# Fitting a minibinder to a Bacteroides DUF551 protein

The site on this target, a DUF551 domain-containing protein from Bacteroides, poses a mixed chemical problem. A strand edge offers backbone hydrogen bonds among aromatic side chains, while a helical stretch presents hydrophobic groups bordered by charges. A binder has to cover the greasy surfaces without leaving polar groups buried and unpaired.

Target sequence: MKQQTLEEAAKEFARSVINSFRNSGVPSSISDIKEMISLGFKNGAEWQANQSPWISVEQAFPPLGVNVIHTNINTGYFYCGQVNNVSTVALGWTPLGEVIVTHYMMIPPLTFDEILEANKDVLERIKEKEVRHG

Starting binder, 93 residues: SSAIVRERRRLYRALARSRSAAERERIQREAERGLARLGFDIRLTWPDDLPDPSFVVRPAPGAGGADSEDARELAVILLRVMKAADRERRRRQ

All structures and effects on binding here are computed, not measured, and reflect how a structure prediction model scores the interface. Mutations are always in the binder, and each mutant is compared with its parent, the best design so far.

## 1. Positions 12 and 57

Leucine goes in place of Tyr12, which packs against target Phe112, and tyrosine in place of Val57, whose backbone pairs with target Phe78. The modelled interface deteriorates sharply, and the binder cannot be placed reliably. Losing a ring or crowding the strand could each be responsible.

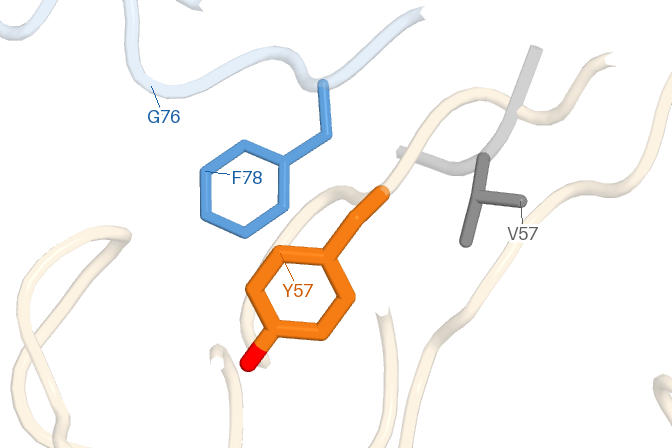
Tyrosine in place of binder Val57 near target Gly76 and Phe78, with the old side chain gray, the new one orange and target residues blue. Only one of the repeated predictions is pictured each time, with dashes for its possible hydrogen bonds; the text counts only contacts that most of the models share.

## 2. Positions 8 and 53

This mutant has glutamine in place of Arg8, which rests on target Phe112, and alanine in place of Pro53, which grazes target Cys80. The modelled interaction gets stronger, and both mutations carry forward. Gln8 keeps its contact, while Ala53 lightly brushes target Phe78, Tyr79 and Cys80. A neutral side chain may suit the hydrophobic patch, or removing proline may relax the loop, but neither effect is isolated.

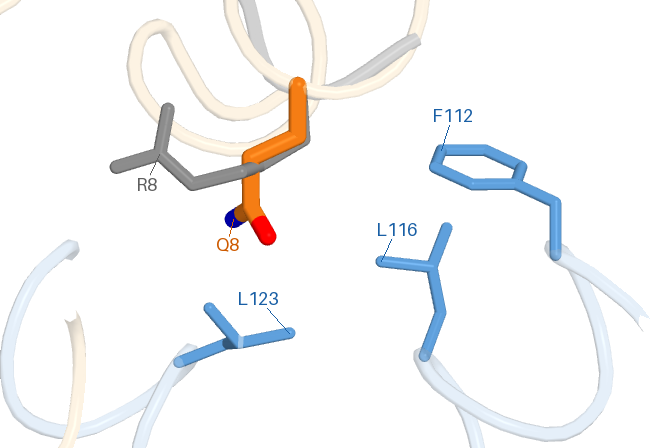
Glutamine in place of binder Arg8, with target Phe112, Leu116 and Leu123.

## 3. Positions 2, 12 and 51

Glutamate goes in place of Ser2, lysine in place of Tyr12 and alanine in place of Pro51. The old residues respectively meet target Lys127, Phe112 and, faintly, Asn67 and Cys80. The calculation strongly disfavors the mutant, finding no dependable binding arrangement. Suspicion again falls on losing the ring at binder position 12, though other mutations accompany it.

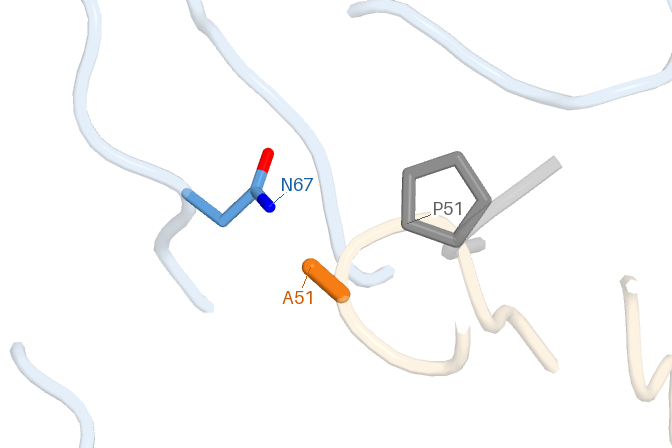
Alanine in place of binder Pro51, beside target Asn67.

## 4. Positions 74 and 77

Glutamine in place of Leu74 comes with leucine in place of Ile77. Leu74 only skims target Ile126, whereas Ile77 sits against target Asn119, Val122 and Leu123. The mutant is far inferior by the score, and its placement is uncertain. Added polarity and altered branching could both disturb helix packing.

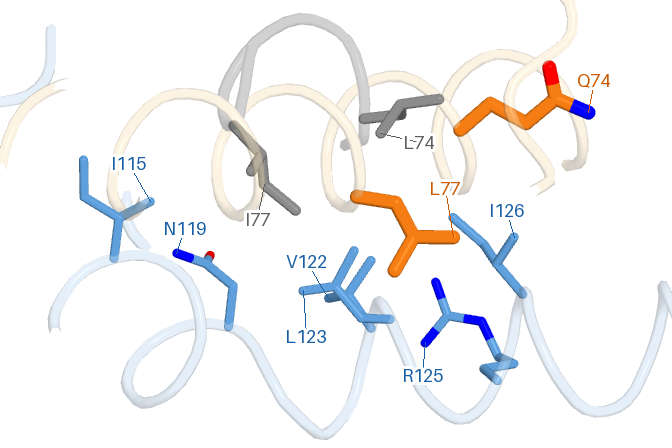
Glutamine and leucine in place of binder Leu74 and Ile77, overlaid on the parent's pose near target Val122, Leu123 and Ile126.

## 5. Position 80

The sole mutation is glutamine in place of Arg80, which contacts target Ile69 and Ile115 and hydrogen-bonds to the backbone of target Met106. The modelled interface improves, making this the parent. Of those contacts, Gln80 retains only Ile115. Burying a charge among hydrophobic groups probably costs more than the hydrogen bond repays.

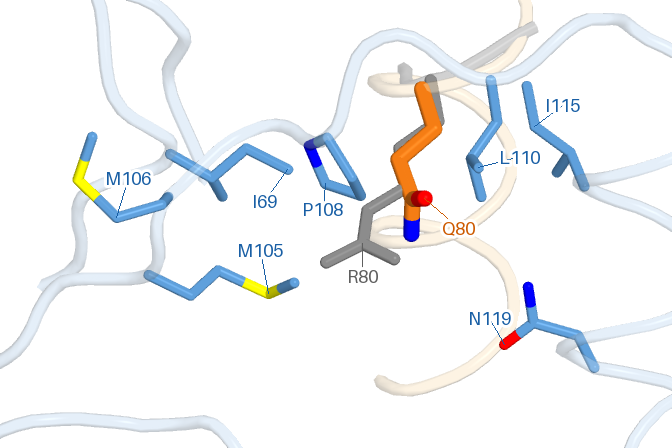
Glutamine in place of binder Arg80, among target Ile69, Met106 and Ile115.

## 6. Positions 50 and 58

Methionine stands in place of Leu50, which has no steady partner, and isoleucine in place of Arg58, which lies against target Tyr77. The score is essentially unchanged, so the parent stays. Met50 reaches target Trp93 and Ile58 meets target Phe78, showing that new contacts need not bring a predicted gain.

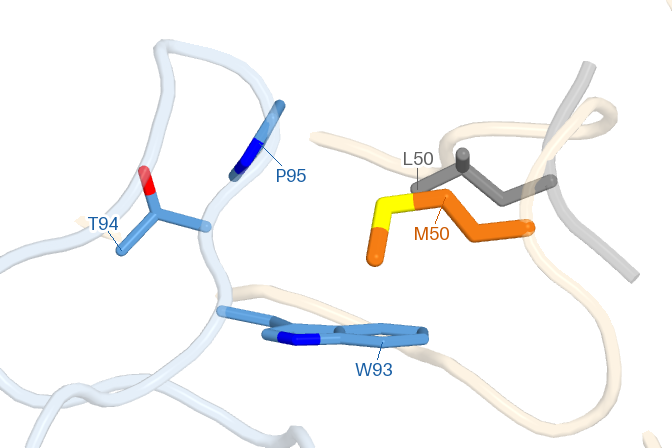
Methionine in place of binder Leu50, near target Trp93, Thr94 and Pro95.

## 7. Positions 55, 59 and 72

Histidine goes in place of Phe55, which packs and pairs backbones with target Cys80. Leucine in place of Pro59 and isoleucine in place of Arg72 alter residues that touch target Phe78. The modelled interaction gets weaker. Ile72 keeps its contact, but His55 and Leu59 only graze the target strand, suggesting looser pairing without identifying the cause.

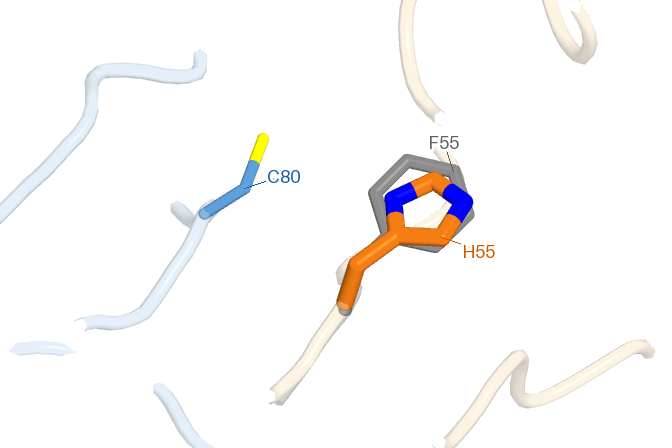
Histidine in place of binder Phe55, beside target Cys80.

## 8. Positions 9 and 52

Histidine in place of Arg9 accompanies serine in place of Asp52. Arg9 leans on target Phe112 and forms a salt bridge with target Asp113, while Asp52 skims target Asn67 and Gln82. The calculation shows no clear preference, and the parent stays. His9 keeps the packing without the bridge, which therefore seems dispensable here. Ser52 makes only glancing contact.

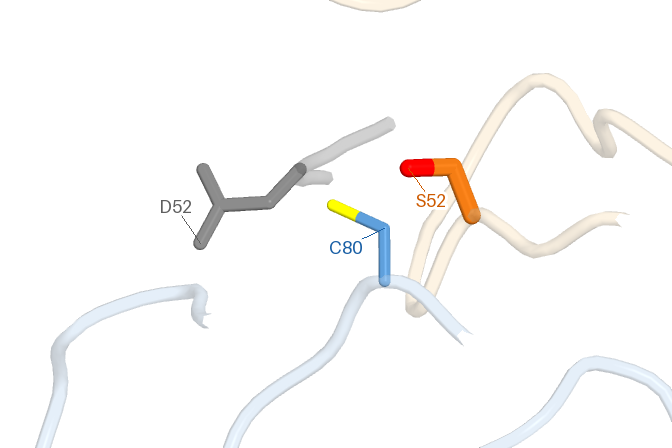
Serine in place of binder Asp52 near target Cys80, with the parent overlaid on the new pose.

## 9. Positions 52, 55 and 76

Asparagine goes in place of the lightly engaged Asp52, isoleucine in place of Phe55, partner of target Cys80, and tyrosine in place of Val76, which nestles against target Trp54, Phe78 and Met105. The modelled interface deteriorates greatly. Asn52 bonds to the target's Cys80 backbone, Ile55 loses the pairing, and Tyr76 meets target Ile69 and Met105. Tyrosine may be too bulky for valine's space, though the other changes could contribute.

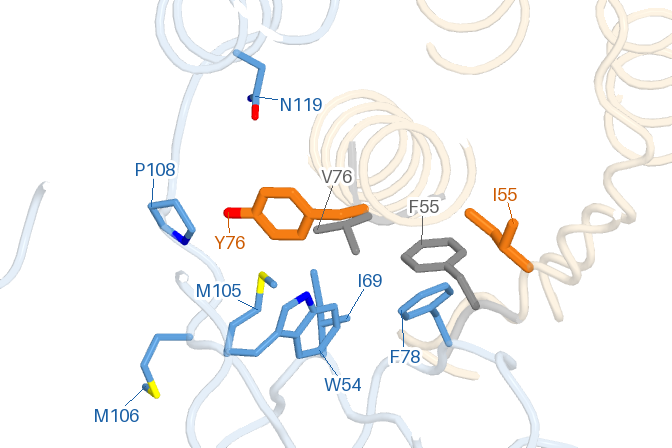
Tyrosine and isoleucine in place of binder Val76 and Phe55, with target Trp54, Ile69, Phe78 and Met105.

## 10. Positions 3, 12 and 58

This mutant puts glutamate in place of Ala3, histidine in place of Tyr12 and lysine in place of Arg58. Ala3 bonds through its backbone to target Glu130, and the others rest on target Phe112 and Tyr77, respectively. The modelled interaction holds level, and nothing carries forward. All these contacts persist. Histidine may supply a flat ring at binder position 12 that leucine and lysine cannot.

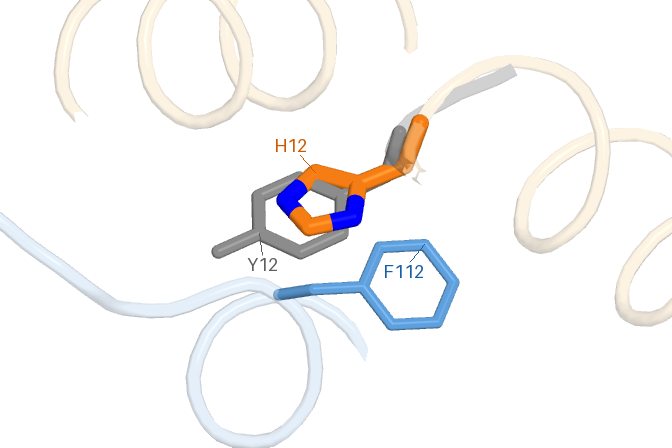
Histidine in place of binder Tyr12, beside target Phe112.

## 11. Position 55

Histidine in place of Phe55 now appears alone, at the residue paired with target Cys80. The score is about the same, and the parent stays. His55 loses the pairing and merely brushes target Tyr77, Phe78 and Tyr79, so the contacts do not explain this tolerance. By itself, this mutation seems insufficient to account for mutant 7.

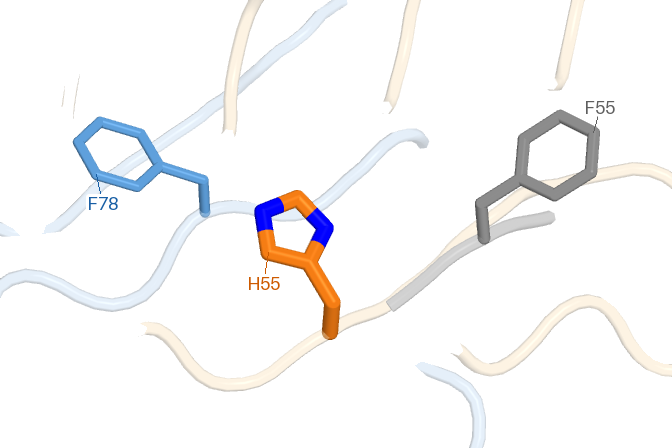
Histidine in place of binder Phe55 near target Phe78, with the parent overlaid on the new pose.

## 12. Positions 9 and 79

Tryptophan goes in place of Arg9, partner of target Phe112 and Asp113, and tyrosine in place of Leu79, which fits against target Ile69, Phe78 and Tyr79. The modelled interaction gets much weaker. Trp9 keeps only the packing, while the new tyrosine meets target Ile69, Cys80 and Ile107. Since mutant 8 tolerates losing the salt bridge, added bulk is the likelier problem, perhaps at binder position 79.

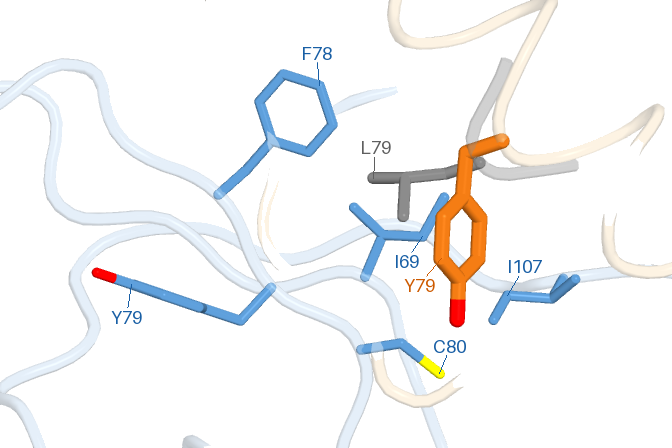
Tyrosine in place of binder Leu79, among target Ile69, Phe78, Cys80 and Ile107.

## 13. Positions 52 and 79

Glutamate in place of Asp52, which skims target Asn67 and Gln82, joins arginine in place of Leu79, on the hydrophobic patch around target Ile69. The calculation heavily disfavors the pair, yielding no trustworthy complex. As with tyrosine, arginine may fit poorly in leucine's nonpolar space, although neither is tested alone.

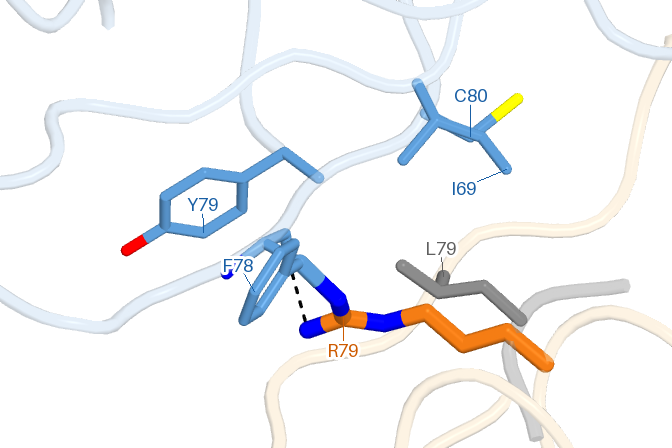
Arginine in place of binder Leu79, with target Ile69, Phe78, Tyr79 and Cys80.

## 14. Positions 59, 60 and 83

Leucines go in place of Pro59 and Ala60, and arginine in place of Lys83. Pro59 touches target Phe78, Ala60 has no steady partner, and Lys83 grazes target Asn67, Cys80 and Ile107. The mutant is superior by the score and becomes the parent.

Leu59 keeps the packing and pairs backbones with target Gly76, while Leu60 remains unengaged. Arg83 hydrogen-bonds to the backbone of target Ile107 and Pro108, a role suited to its broad guanidinium group. These bonds plausibly help, but credit cannot be divided, and Leu59 makes no such bond in mutant 7.

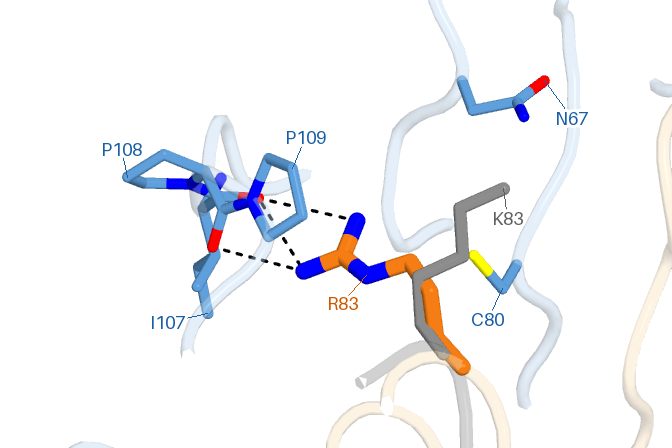
Arginine in place of binder Lys83, near target Ile107, Pro108 and Pro109.

## 15. Positions 56, 57 and 83

Phenylalanine goes in place of Val56, which contacts target Tyr79 and Pro95, and isoleucine in place of Val57, paired with target Phe78. Valine goes in place of Arg83, bonded to target Ile107 and Pro108. The modelled interface deteriorates. Phe56 additionally reaches target Tyr77 and Leu96, and Ile57 stays paired, but Val83 only packs against target Ile107. The extra packing may not repay the lost hydrogen bonds.

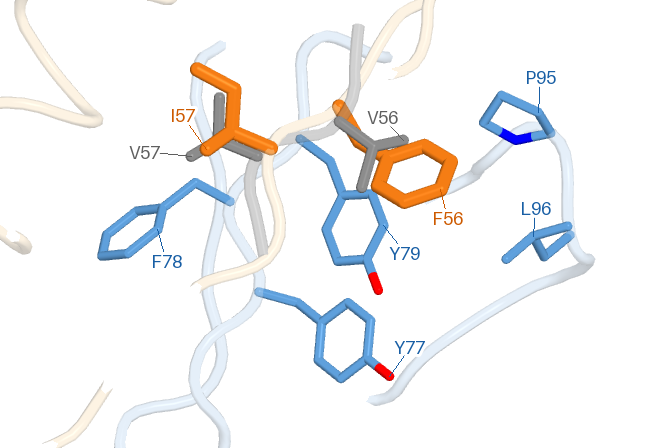
Phenylalanine and isoleucine in place of binder Val56 and Val57, with target Tyr77, Phe78, Tyr79 and Pro95.

## 16. Position 58

Glycine stands in place of Arg58, which packs against and hydrogen-bonds to target Tyr77. The modelled interaction gets weaker. Gly58 makes little contact, and binder Leu59 loses its bond to target Gly76. Because an earlier parent tolerates isoleucine and lysine here, the position probably needs a side chain that steadies the strand, whether charged or not.

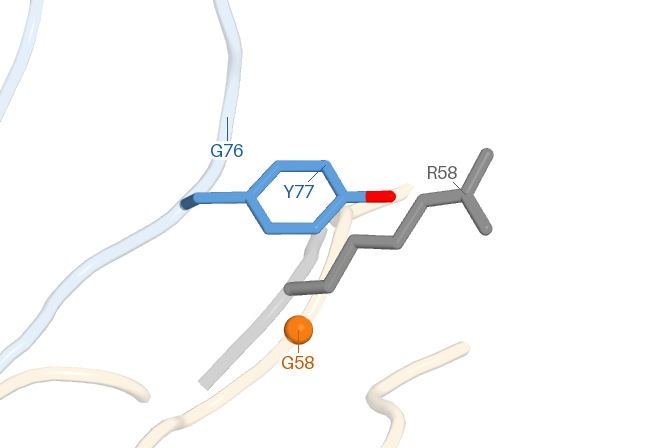
Glycine in place of binder Arg58, beside target Gly76 and Tyr77.

## 17. Positions 9, 72 and 83

Methionines go in place of Arg9, partner of target Phe112 and Asp113, and Arg72, which lies on target Phe78. Glutamate goes in place of Arg83, bonded to the target backbone. The result is inferior by the score. Both methionines keep the packing, but the salt bridge goes, and Glu83 merely brushes target Cys80 and Ile107. A carboxylate cannot donate hydrogen bonds to carbonyls, which may explain part of the decline.

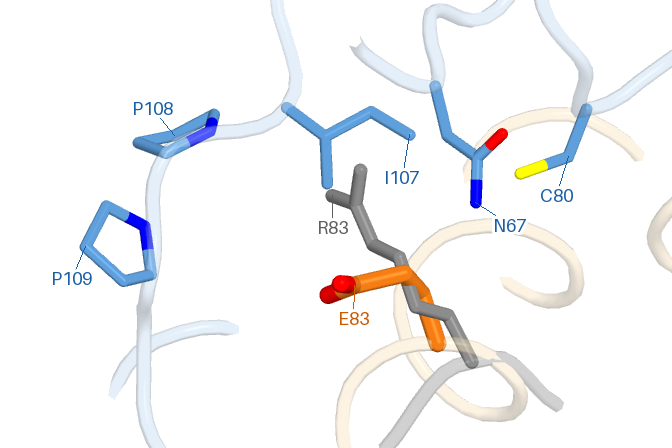
Glutamate in place of binder Arg83, near target Cys80, Ile107 and Pro108.

## 18. Positions 47 and 59

Glutamate in place of Pro47, which touches target Pro95, accompanies alanine in place of Leu59, which engages target Gly76 and Phe78. The calculation disfavors this mutant. Glu47 keeps its contact, but Ala59 has no steady partner. Leucine's packing may help hold the strand end in position, though losing the proline could also matter.

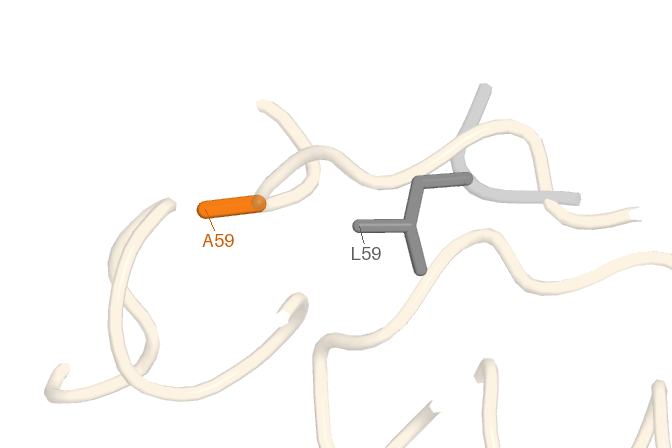
Alanine in place of binder Leu59, with the parent overlaid on the new pose and no target residue close enough to draw.

## 19. Positions 57 and 70

Alanines go in place of Val57, paired with target Phe78, and Asp70, which touches target Ile126 and forms salt bridges with target Arg125 and Lys129. The modelled interaction gets far weaker, leaving no reliable placement. Alanine favors strands less than valine does and cannot replace aspartate's charge, so either mutation could be responsible.

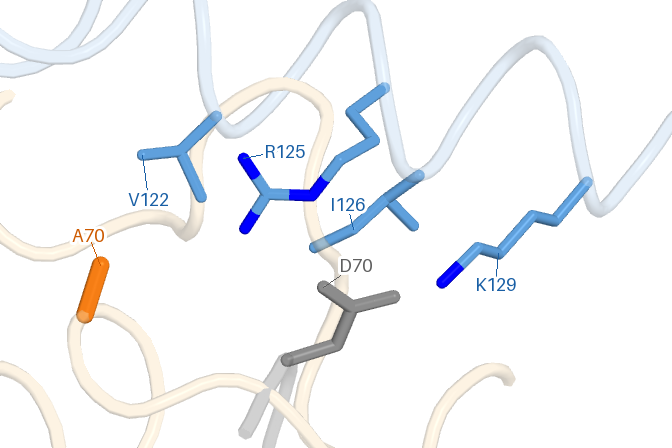
Alanine in place of binder Asp70, overlaid on the parent's pose near target Arg125, Ile126 and Lys129.

## What the predictions favor

The best design is mutant 14, far superior to the start by the score and with a confidently predicted interface. It carries glutamines in place of Arg8 and Arg80, alanine in place of Pro53, leucines in place of Pro59 and Ala60, and arginine in place of Lys83.

Final sequence: SSAIVREQRRLYRALARSRSAAERERIQREAERGLARLGFDIRLTWPDDLPDASFVVRLLPGAGGADSEDARELAVILLQVMRAADRERRRRQ

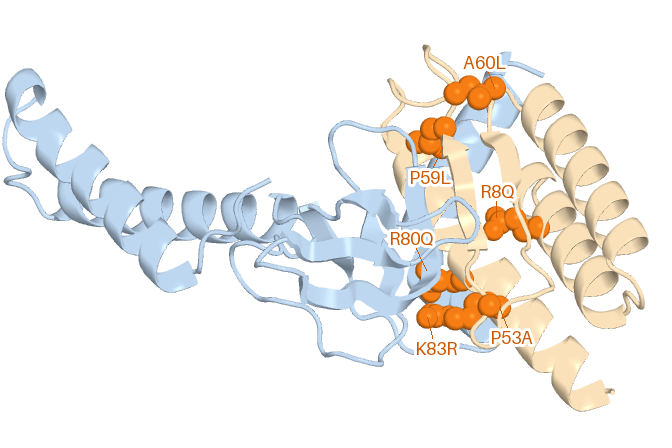
The final complex, with the target pale blue, the binder pale orange and side chains that differ from the start as orange spheres.

The predictions favor a binder strand, residues 55 to 59, that pairs with the backbone of target Cys80, Phe78 and Gly76. It fares best with valine at 57, a substantial side chain at 58 and leucine at 59. On the binder's helices, the calculation prefers aliphatic residues of the original shape at 74, 76, 77 and 79, and a ring at 12 against target Phe112.

Among the binder's polar groups, it favors neutral glutamine at 80 beside target Ile115, arginine at 83 facing backbone carbonyls, and aspartate at 70 beside target Arg125 and Lys129. Only the preferences at 58 and 80 rest on single mutations, and the others are inferred from combinations. On that evidence, the binder changes to avoid are glycine at 58, bulky rings at 57, 76 or 79, charge at 79 or 80, and loss of the hydrogen-bond donor at 83.